The target is a DUF493 domain-containing protein from a Spirochaetota bacterium.

Target sequence: MNNENDFPQEITFKVICKNFPYIRDVLFNTCGEHAQAITITEKESRRNTFISYTITATFSTPEHIDRLCNAISHIEGFITMF

Starting nanobody (VHH), numbered sequentially along the chain: QVQLVESGGGLVQPGGSLRLSCAASGSISRFNRMGWYRQAPGEQRESVASMSSTGSTMYADSVKGRFTISRDNAKNTVALQMNSLKPEDTAVYYCHARIYRRGRLEFYWGQGTQVTVSS

Backbone model:
Amino acid sequence: MNNENDFPQEITFKVICKNFPYIRDVLFNTCGEHAQAITITEKESRRNTFISYTITATFSTPEHIDRLCNAISHIEGFITMF
Amino acid sequence: QVQLVESGGGLVQPGGSLRLSCAASGSISRFNRMGWYRQAPGEQRESVASMSSTGSTMYADSVKGRFTISRDNAKNTVALQMNSLKPEDTAVYYCHARIYRRGRLEFYWGQGTQVTVSS
Repeated sequence: MNNENDFPQEITFKVICKNFPYIRDVLFNTCGEHAQAITITEKESRRNTFISYTITATFSTPEHIDRLCNAISHIEGFITMF
Repeated sequence: QVQLVESGGGLVQPGGSLRLSCAASGSISRFNRMGWYRQAPGEQRESVASMSSTGSTMYADSVKGRFTISRDNAKNTVALQMNSLKPEDTAVYYCHARIYRRGRLEFYWGQGTQVTVSS
């Protein structure tokens, strides 16, 4: 199994959201409920209609990753993860 | 390289049932979590149900007791039994899989299958 035995683990992933002013703060707070050592960087689309957030955080268990992914998908403005 | 292919969508009356299936093909033999998201017109994509490779499940509150997720790790498939369907379950349902490796979380999505619950 890939990396299942190596927790705590630093994980990087991307989230695409609508360009709403509250999104970065909500993402940071949501990540803080499930992870530590959170870094979020962002890149706007050419038309500023959406923002790509690159999130790096340290998770103590794989269950915390799953809870975070679920919580992010319920943020108003969420589009997708990749 | 990795493809997720959904099947089983369709038109059904309120109170009816459908079973969605999803098969993963490609180089990844076991995902850490597989499941389903859905998106209705004008709405954002939301998590419906998912199951880890070890059998741990997650369900949206709106579908608990009505939907059942199952997974076959050997065949790399996930299925969603949807009972007591309601008009608000109308959406495109996307198969979803993710794997955690080498410091990255990799997400995979299917093309989607339409579920319509209407008289």

All structures and binding effects here are predicted rather than measured, and they could be mistaken.

## Variant 1: R101T

What verdict would you give R101T, in the binder's CDR3, for predicted binding to the target?

Prediction: Neutral; binding is essentially flat. R101 only grazes target N3, and threonine makes no lasting contact, so there seems to be little to lose here. The starting design remains the reference, meaning the best design so far, on which each new mutation is made.

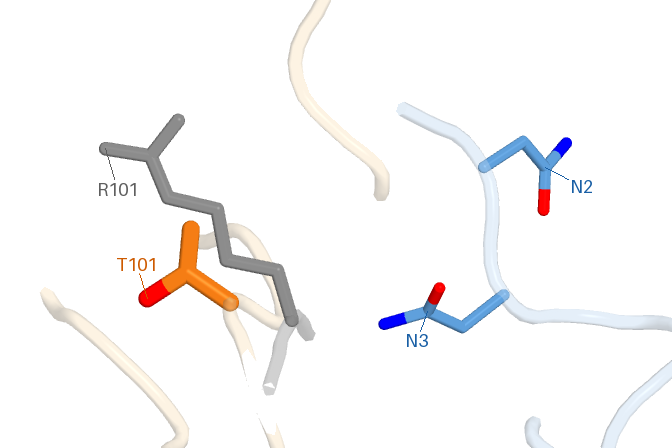
R101T near target N2 and N3, with the old side chain in gray, the new one in orange and target residues in blue. In every panel, a dashed line is a polar contact in that particular model; the description keeps to bonds found in a majority of the models.

## Variant 2: R30I

Is the R30I variant, altered in CDR1, expected to bind the target worse?

Prediction: No, about equally. The arginine has no consistent partner on the target, and isoleucine merely brushes target N2. A hydrophobic side chain generally needs a surface to bury itself against, and this one appears to find little. The reference keeps R30.

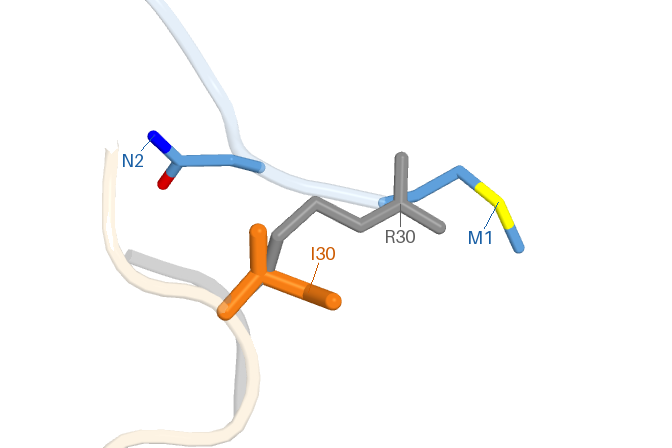
R30I beside target M1 and N2.

## Variant 3: L105Y

Pick the word for predicted binding after the CDR3 mutation L105Y: stronger or weaker?

Prediction: Weaker, by a wide margin. L105 forms a backbone-to-backbone hydrogen bond with T12 in a target strand, while its side chain rests against target F13 and I65. With tyrosine, the binder cannot be placed reliably on the target. The large, polar-tipped ring probably does not fit a nonpolar spot that suits leucine. L105 stays.

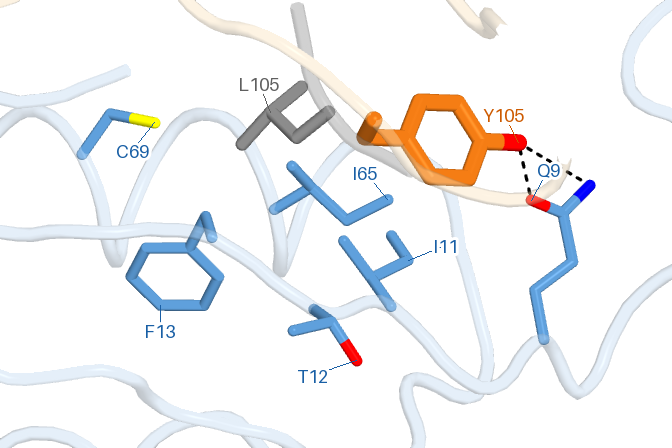
L105Y with target I11, T12, F13 and I65.

## Variant 4: R98M

Does the CDR3 variant R98M retain, exceed or fall short of the reference's predicted binding?

Prediction: It falls short. R98 forms a salt bridge with D66 on a target helix and lies against both D66 and C69. Methionine is long and flexible but uncharged, and it only skims those residues. Losing the charge pair is the likely cost, and the mutation is dropped.

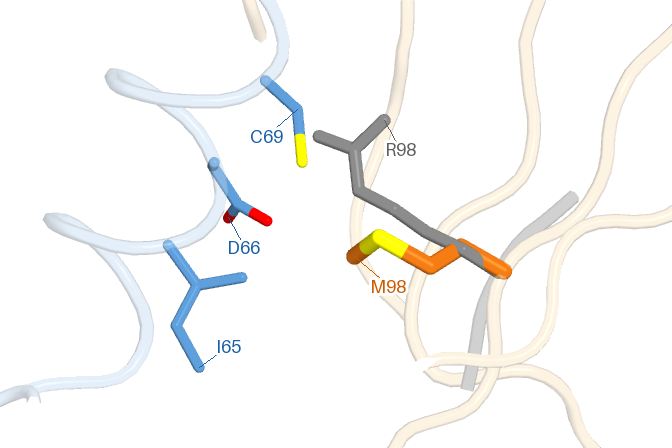
R98M facing target I65, D66 and C69.

## Variant 5: Y100R

How would you judge the computed effect of Y100R, also in CDR3?

Prediction: Favourable; binding goes up. Tyrosine leans on target P62 and I65 and hydrogen-bonds to D66. Arginine trades that helix for the target's N-terminal region, lying along F7 and I11 and hydrogen-bonding to Q9. Binder L105 also gains contact with target I11.

Arginine's hydrocarbon stem and polar tip plausibly suit this mix of nonpolar and polar partners. The Y100R variant becomes the reference.

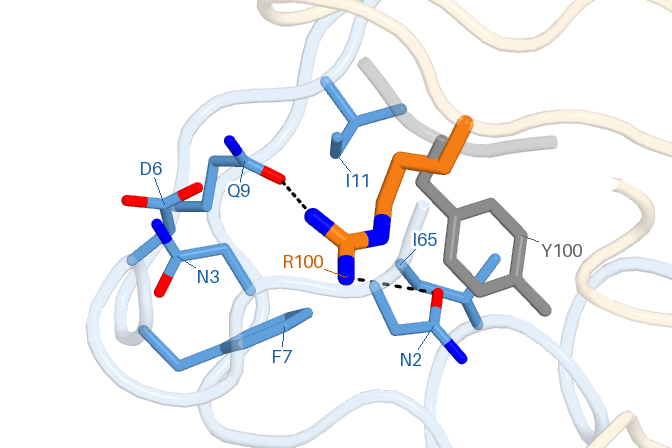
Y100R among target F7, Q9, I11 and I65.

## Variant 6: S53R

Will S53R, in CDR2, make the modelled binding worse?

Prediction: No, it stays about the same. Serine and arginine each make only glancing contact with target N2. The added length and charge find no new partner, and the mutation is not carried forward.

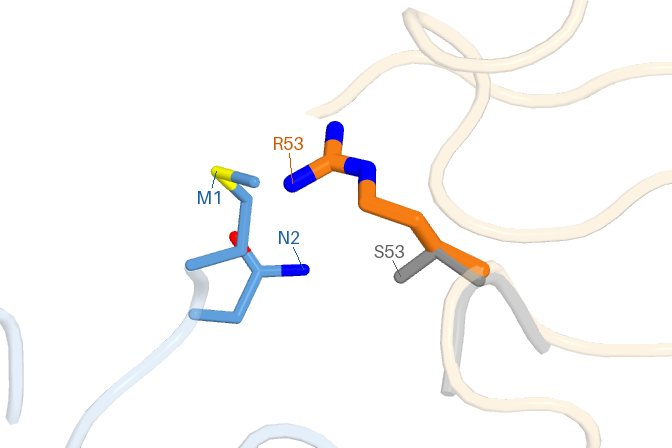
S53R next to target M1 and N2.

## Variant 7: S52H

Stronger or weaker: which describes the expected binding of S52H, one position earlier in CDR2?

Prediction: Much weaker. Serine has no regular contact with the target, whereas histidine reaches target E4. Elsewhere, though, binder S47 loses its hydrogen bond to target N70, and binder R98 loses contact with target C69. The bulkier ring may nudge the binder out of its fit against that helix. The reference keeps serine.

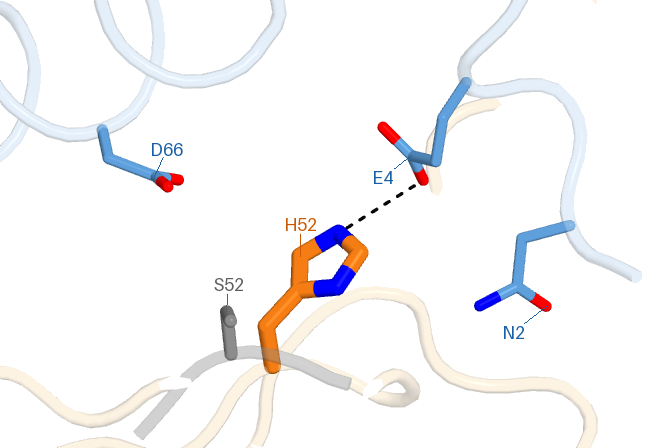
S52H with target N2, E4 and D66.

## Variant 8: R33P

Is the CDR1 variant R33P predicted to retain, exceed or fall short of the reference's binding?

Prediction: It falls short. R33 sits against target D66 in a salt bridge, while proline hardly reaches it. Binder W109 also loses a hydrogen bond to target T80.

New contacts appear, from binder F31, S47 and T54 to target M1, S73 and E63 respectively, but they apparently cannot replace what arginine provides. R33 stays.

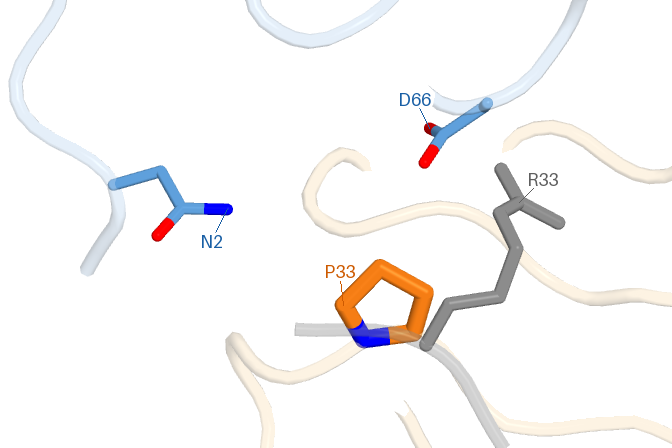
R33P near target N2 and D66.

## Variant 9: F107M

What verdict does the CDR3 mutation F107M earn for predicted binding?

Prediction: Favourable; binding rises. Phenylalanine contacts target F13, C69, M81 and F82, and methionine keeps all but C69. Its flexible chain may settle into this hydrophobic patch more comfortably than a rigid ring.

Other contacts shift too, which blurs the cause. Binder R100 swaps its hydrogen bond to target Q9 for one to the E4 backbone, and binder Y37 and L105 lose touch with target S73 and I11 respectively. The reference now carries Y100R and F107M.

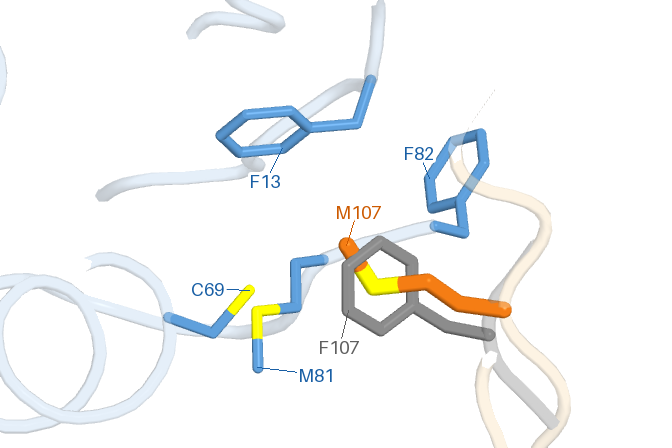
F107M against target F13, C69, M81 and F82.

## Variant 10: R102L

Should we expect the CDR3 variant R102L to bind worse?

Prediction: No, about equally. R102 has a backbone hydrogen bond with target E4, and leucine has no persistent contact. Neither that bond nor the positive charge seems to contribute much. The reference is unchanged.

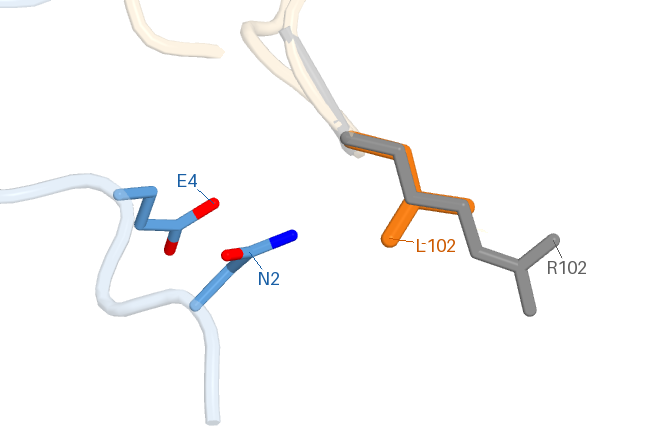
R102L near target N2 and E4.

## Variant 11: R100Y

R100Y restores the original CDR3 tyrosine with M107 in place. Is predicted binding stronger or weaker?

Prediction: Weaker. In the reference, R100 hydrogen-bonds to target N5 and the E4 backbone while resting on F7 and I11. Tyrosine touches target E4, F7 and P62 but makes neither bond.

Binder Y37, Q44 and M58 gain contacts with target S73, F78 and R67 respectively, seemingly too little to compensate. Arginine is favoured with either phenylalanine or methionine at binder position 107, and it stays.

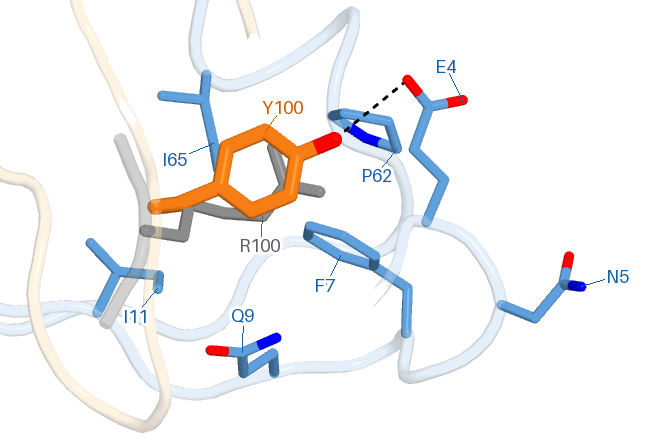
R100Y among target E4, N5, F7, I11 and P62.

## Variant 12: L105M

Does L105M, in CDR3, retain, exceed or fall short of the reference's computed binding?

Prediction: It falls short. Methionine preserves the backbone bond to target T12 and the contact with I65, but touches I11 in place of F13. Both side chains are hydrophobic and similar in size, so leucine's branched shape probably matters. The mutation is set aside.

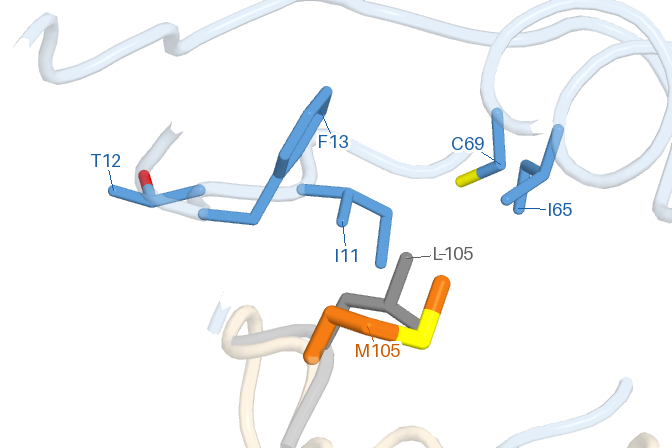
L105M alongside target I11, T12, F13 and I65.

## Variant 13: R98Y

Is the CDR3 variant R98Y predicted to bind the target worse?

Prediction: Yes, worse. Tyrosine replaces the salt bridge to target D66 with a hydrogen bond and gives up contact with C69. Among other shifts, binder R100 loses its bond to the target E4 backbone. Together with R98M, this suggests that a neutral partner for D66 is not enough here. R98 remains.

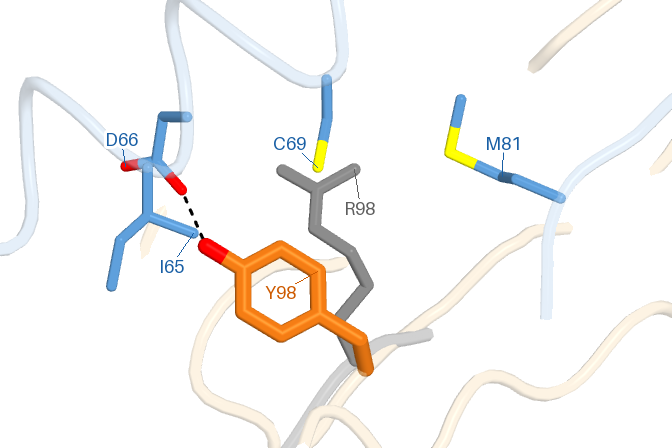
R98Y with target I65, D66, C69 and M81.

## Variant 14: R33K

What is your verdict on the modelled binding of R33K, in CDR1?

Prediction: Unfavourable; binding drops sharply. Like arginine, lysine lies against target D66 and forms a salt bridge, so the local contacts do not explain the drop.

Further away, binder Y37 moves from target M81 to S73, binder R100 loses its bond to target E4, and binder Q44 and M58 gain contacts. Arginine's broad, flat tip may hold a geometry that lysine cannot. The reference keeps R33.

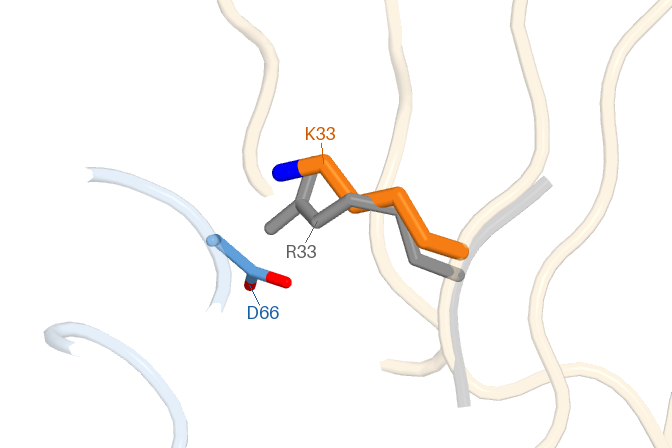
R33K facing target D66.

## Variant 15: L105V

Which word fits the predicted binding of the CDR3 variant L105V: stronger or weaker?

Prediction: Far weaker. Leucine reaches target F13 and I65 while its backbone pairs with T12, but valine yields no dependable bound structure. Valine is shorter and branches right beside the backbone, so it may leave the hydrophobic spot underfilled. Leucine stays.

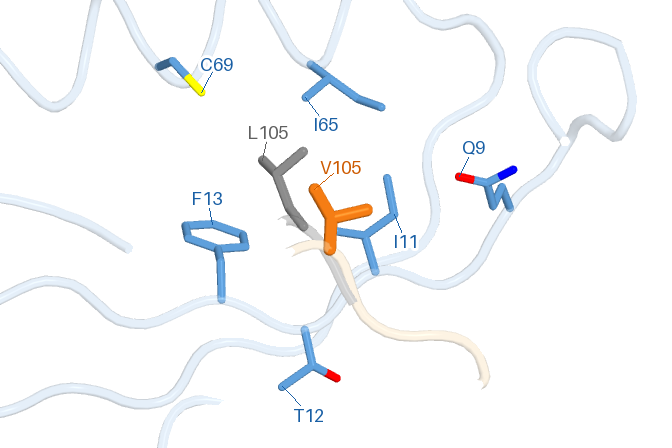
L105V with target T12, F13, I65 and C69.

## Variant 16: R102K

Would you expect R102K, in CDR3, to retain, exceed or fall short of the reference's binding?

Prediction: It retains it. The backbone hydrogen bond with target E4 disappears and lysine finds no stable partner, while binder Y37 picks up target S73. As with R102L, the position looks tolerant. With no clear gain, the reference keeps R102.

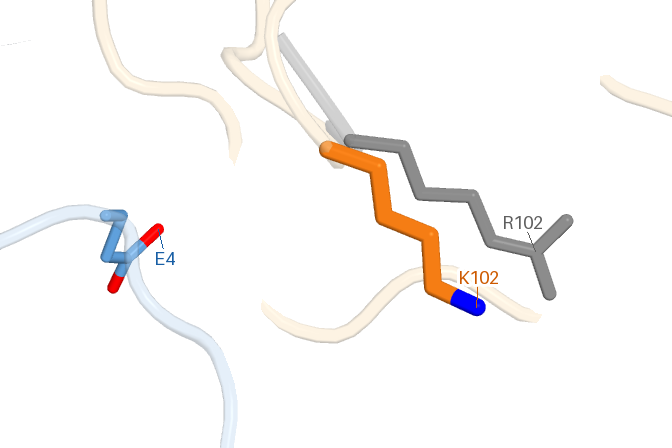
R102K beside target E4.

## Variant 17: L105P

How would you rate the CDR3 mutation L105P for predicted binding?

Prediction: Unfavourable; binding falls steeply. No trustworthy arrangement of the complex emerges, so the explanation rests on chemistry. Proline lacks a backbone NH and restricts the chain's shape, which could disrupt pairing with target T12. Its compact ring is also unlikely to reach target F13 and I65 as leucine does. The mutation is discarded.

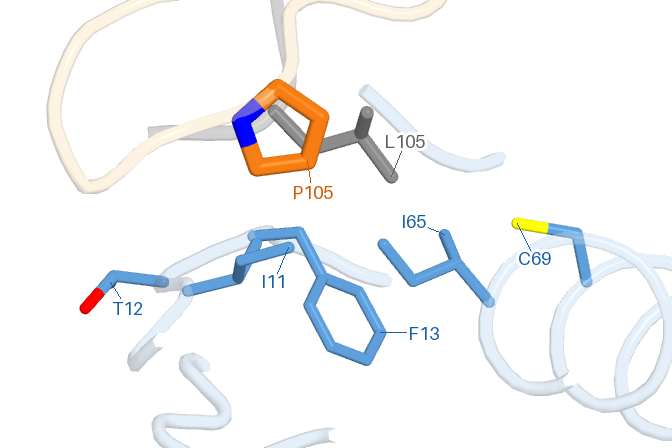
L105P near target I11, T12, F13 and I65.

## Variant 18: L105T

Is computed binding going to be worse with L105T at the same CDR3 position?

Prediction: Yes, much worse. The binder docks in a different orientation. Threonine keeps a backbone bond to target T12, but its side chain meets I11 instead of F13 and I65. Backbone pairing alone appears insufficient, with this short, polar residue a poor substitute for leucine's nonpolar bulk. L105 is kept.

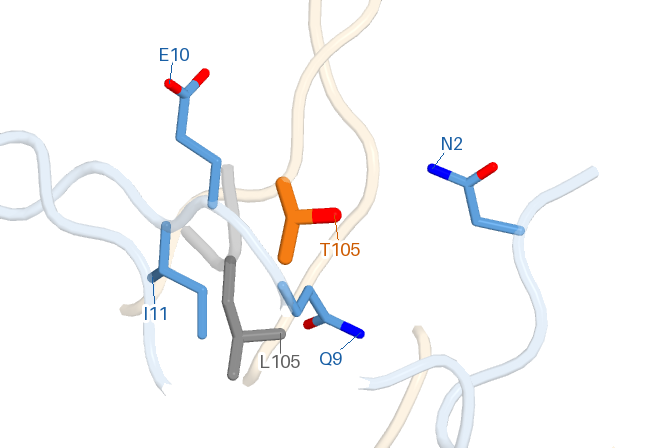
L105T with the old binder overlaid on the new pose, showing target N2, Q9, E10 and I11.

## Variant 19: M107Y

Choose a word for the expected binding of the CDR3 variant M107Y: stronger or weaker?

Prediction: Weaker, and greatly so. Tyrosine still contacts target M81 and F82 but loses F13. Binder Y37 shifts from target M81 to S73, and binder L105 gains target I11.

The original phenylalanine does reach target F13, so a ring can fit. Tyrosine's extra hydroxyl may be too bulky or too polar for the patch. M107 stays.

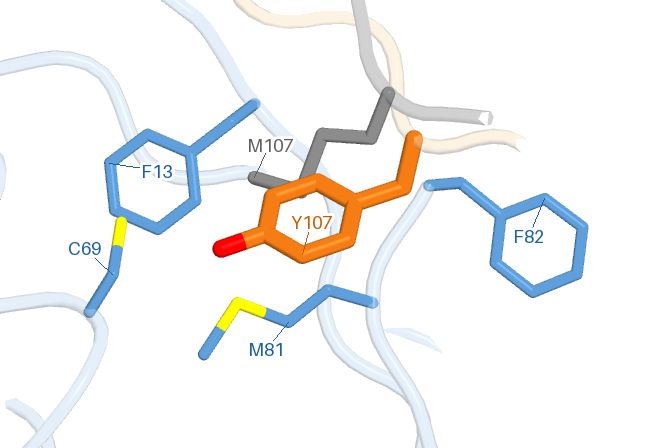
M107Y against target F13, C69, M81 and F82.

## The resulting design

The best design overall carries Y100R and F107M, and it is predicted to bind far better than the starting nanobody.

Final sequence: QVQLVESGGGLVQPGGSLRLSCAASGSISRFNRMGWYRQAPGEQRESVASMSSTGSTMYADSVKGRFTISRDNAKNTVALQMNSLKPEDTAVYYCHARIRRRGRLEMYWGQGTQVTVSS

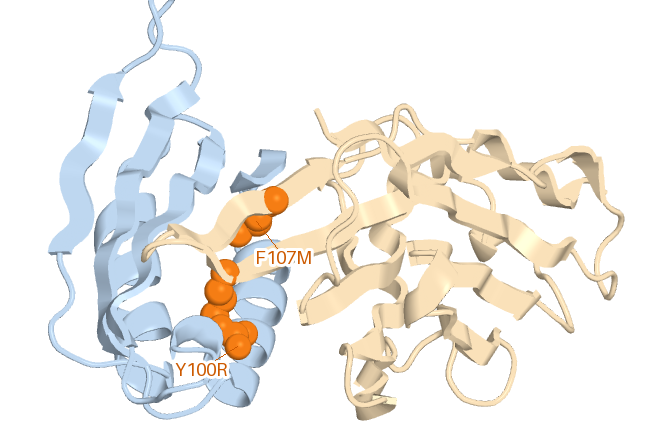
The whole final complex, with the target in pale blue, the binder in pale orange and the side chains of the Y100R and F107M mutations as orange spheres.

## What this target wants

The predictions favour a CDR3 that pairs with the target's backbone at T12, through binder G103 and L105, and closely fits the hydrophobic surface nearby. Binder position 105 wants leucine against target F13 and I65. Methionine does worse there, and tyrosine, valine, proline and threonine do far worse. At binder position 107, methionine suits target F13, M81 and F82 better than phenylalanine, and tyrosine is one to avoid.

They also favour arginine at binder positions 33 and 98, both paired with target D66. Neutral replacements lower predicted binding, and at position 33 even lysine is very costly. At binder position 100, arginine beats tyrosine, combining contact with target F7 and I11 with hydrogen bonds to E4 and N5.

Binder Y37, Q44, S47, M58 and W109 complete the modelled interface, though no variant tests them directly. Binder position 52 is probably best kept small, judging from histidine alone. The mutations tried at binder positions 30, 53, 101 and 102 make little predicted difference, so the side chains to preserve first are R33, R98, R100, L105 and M107.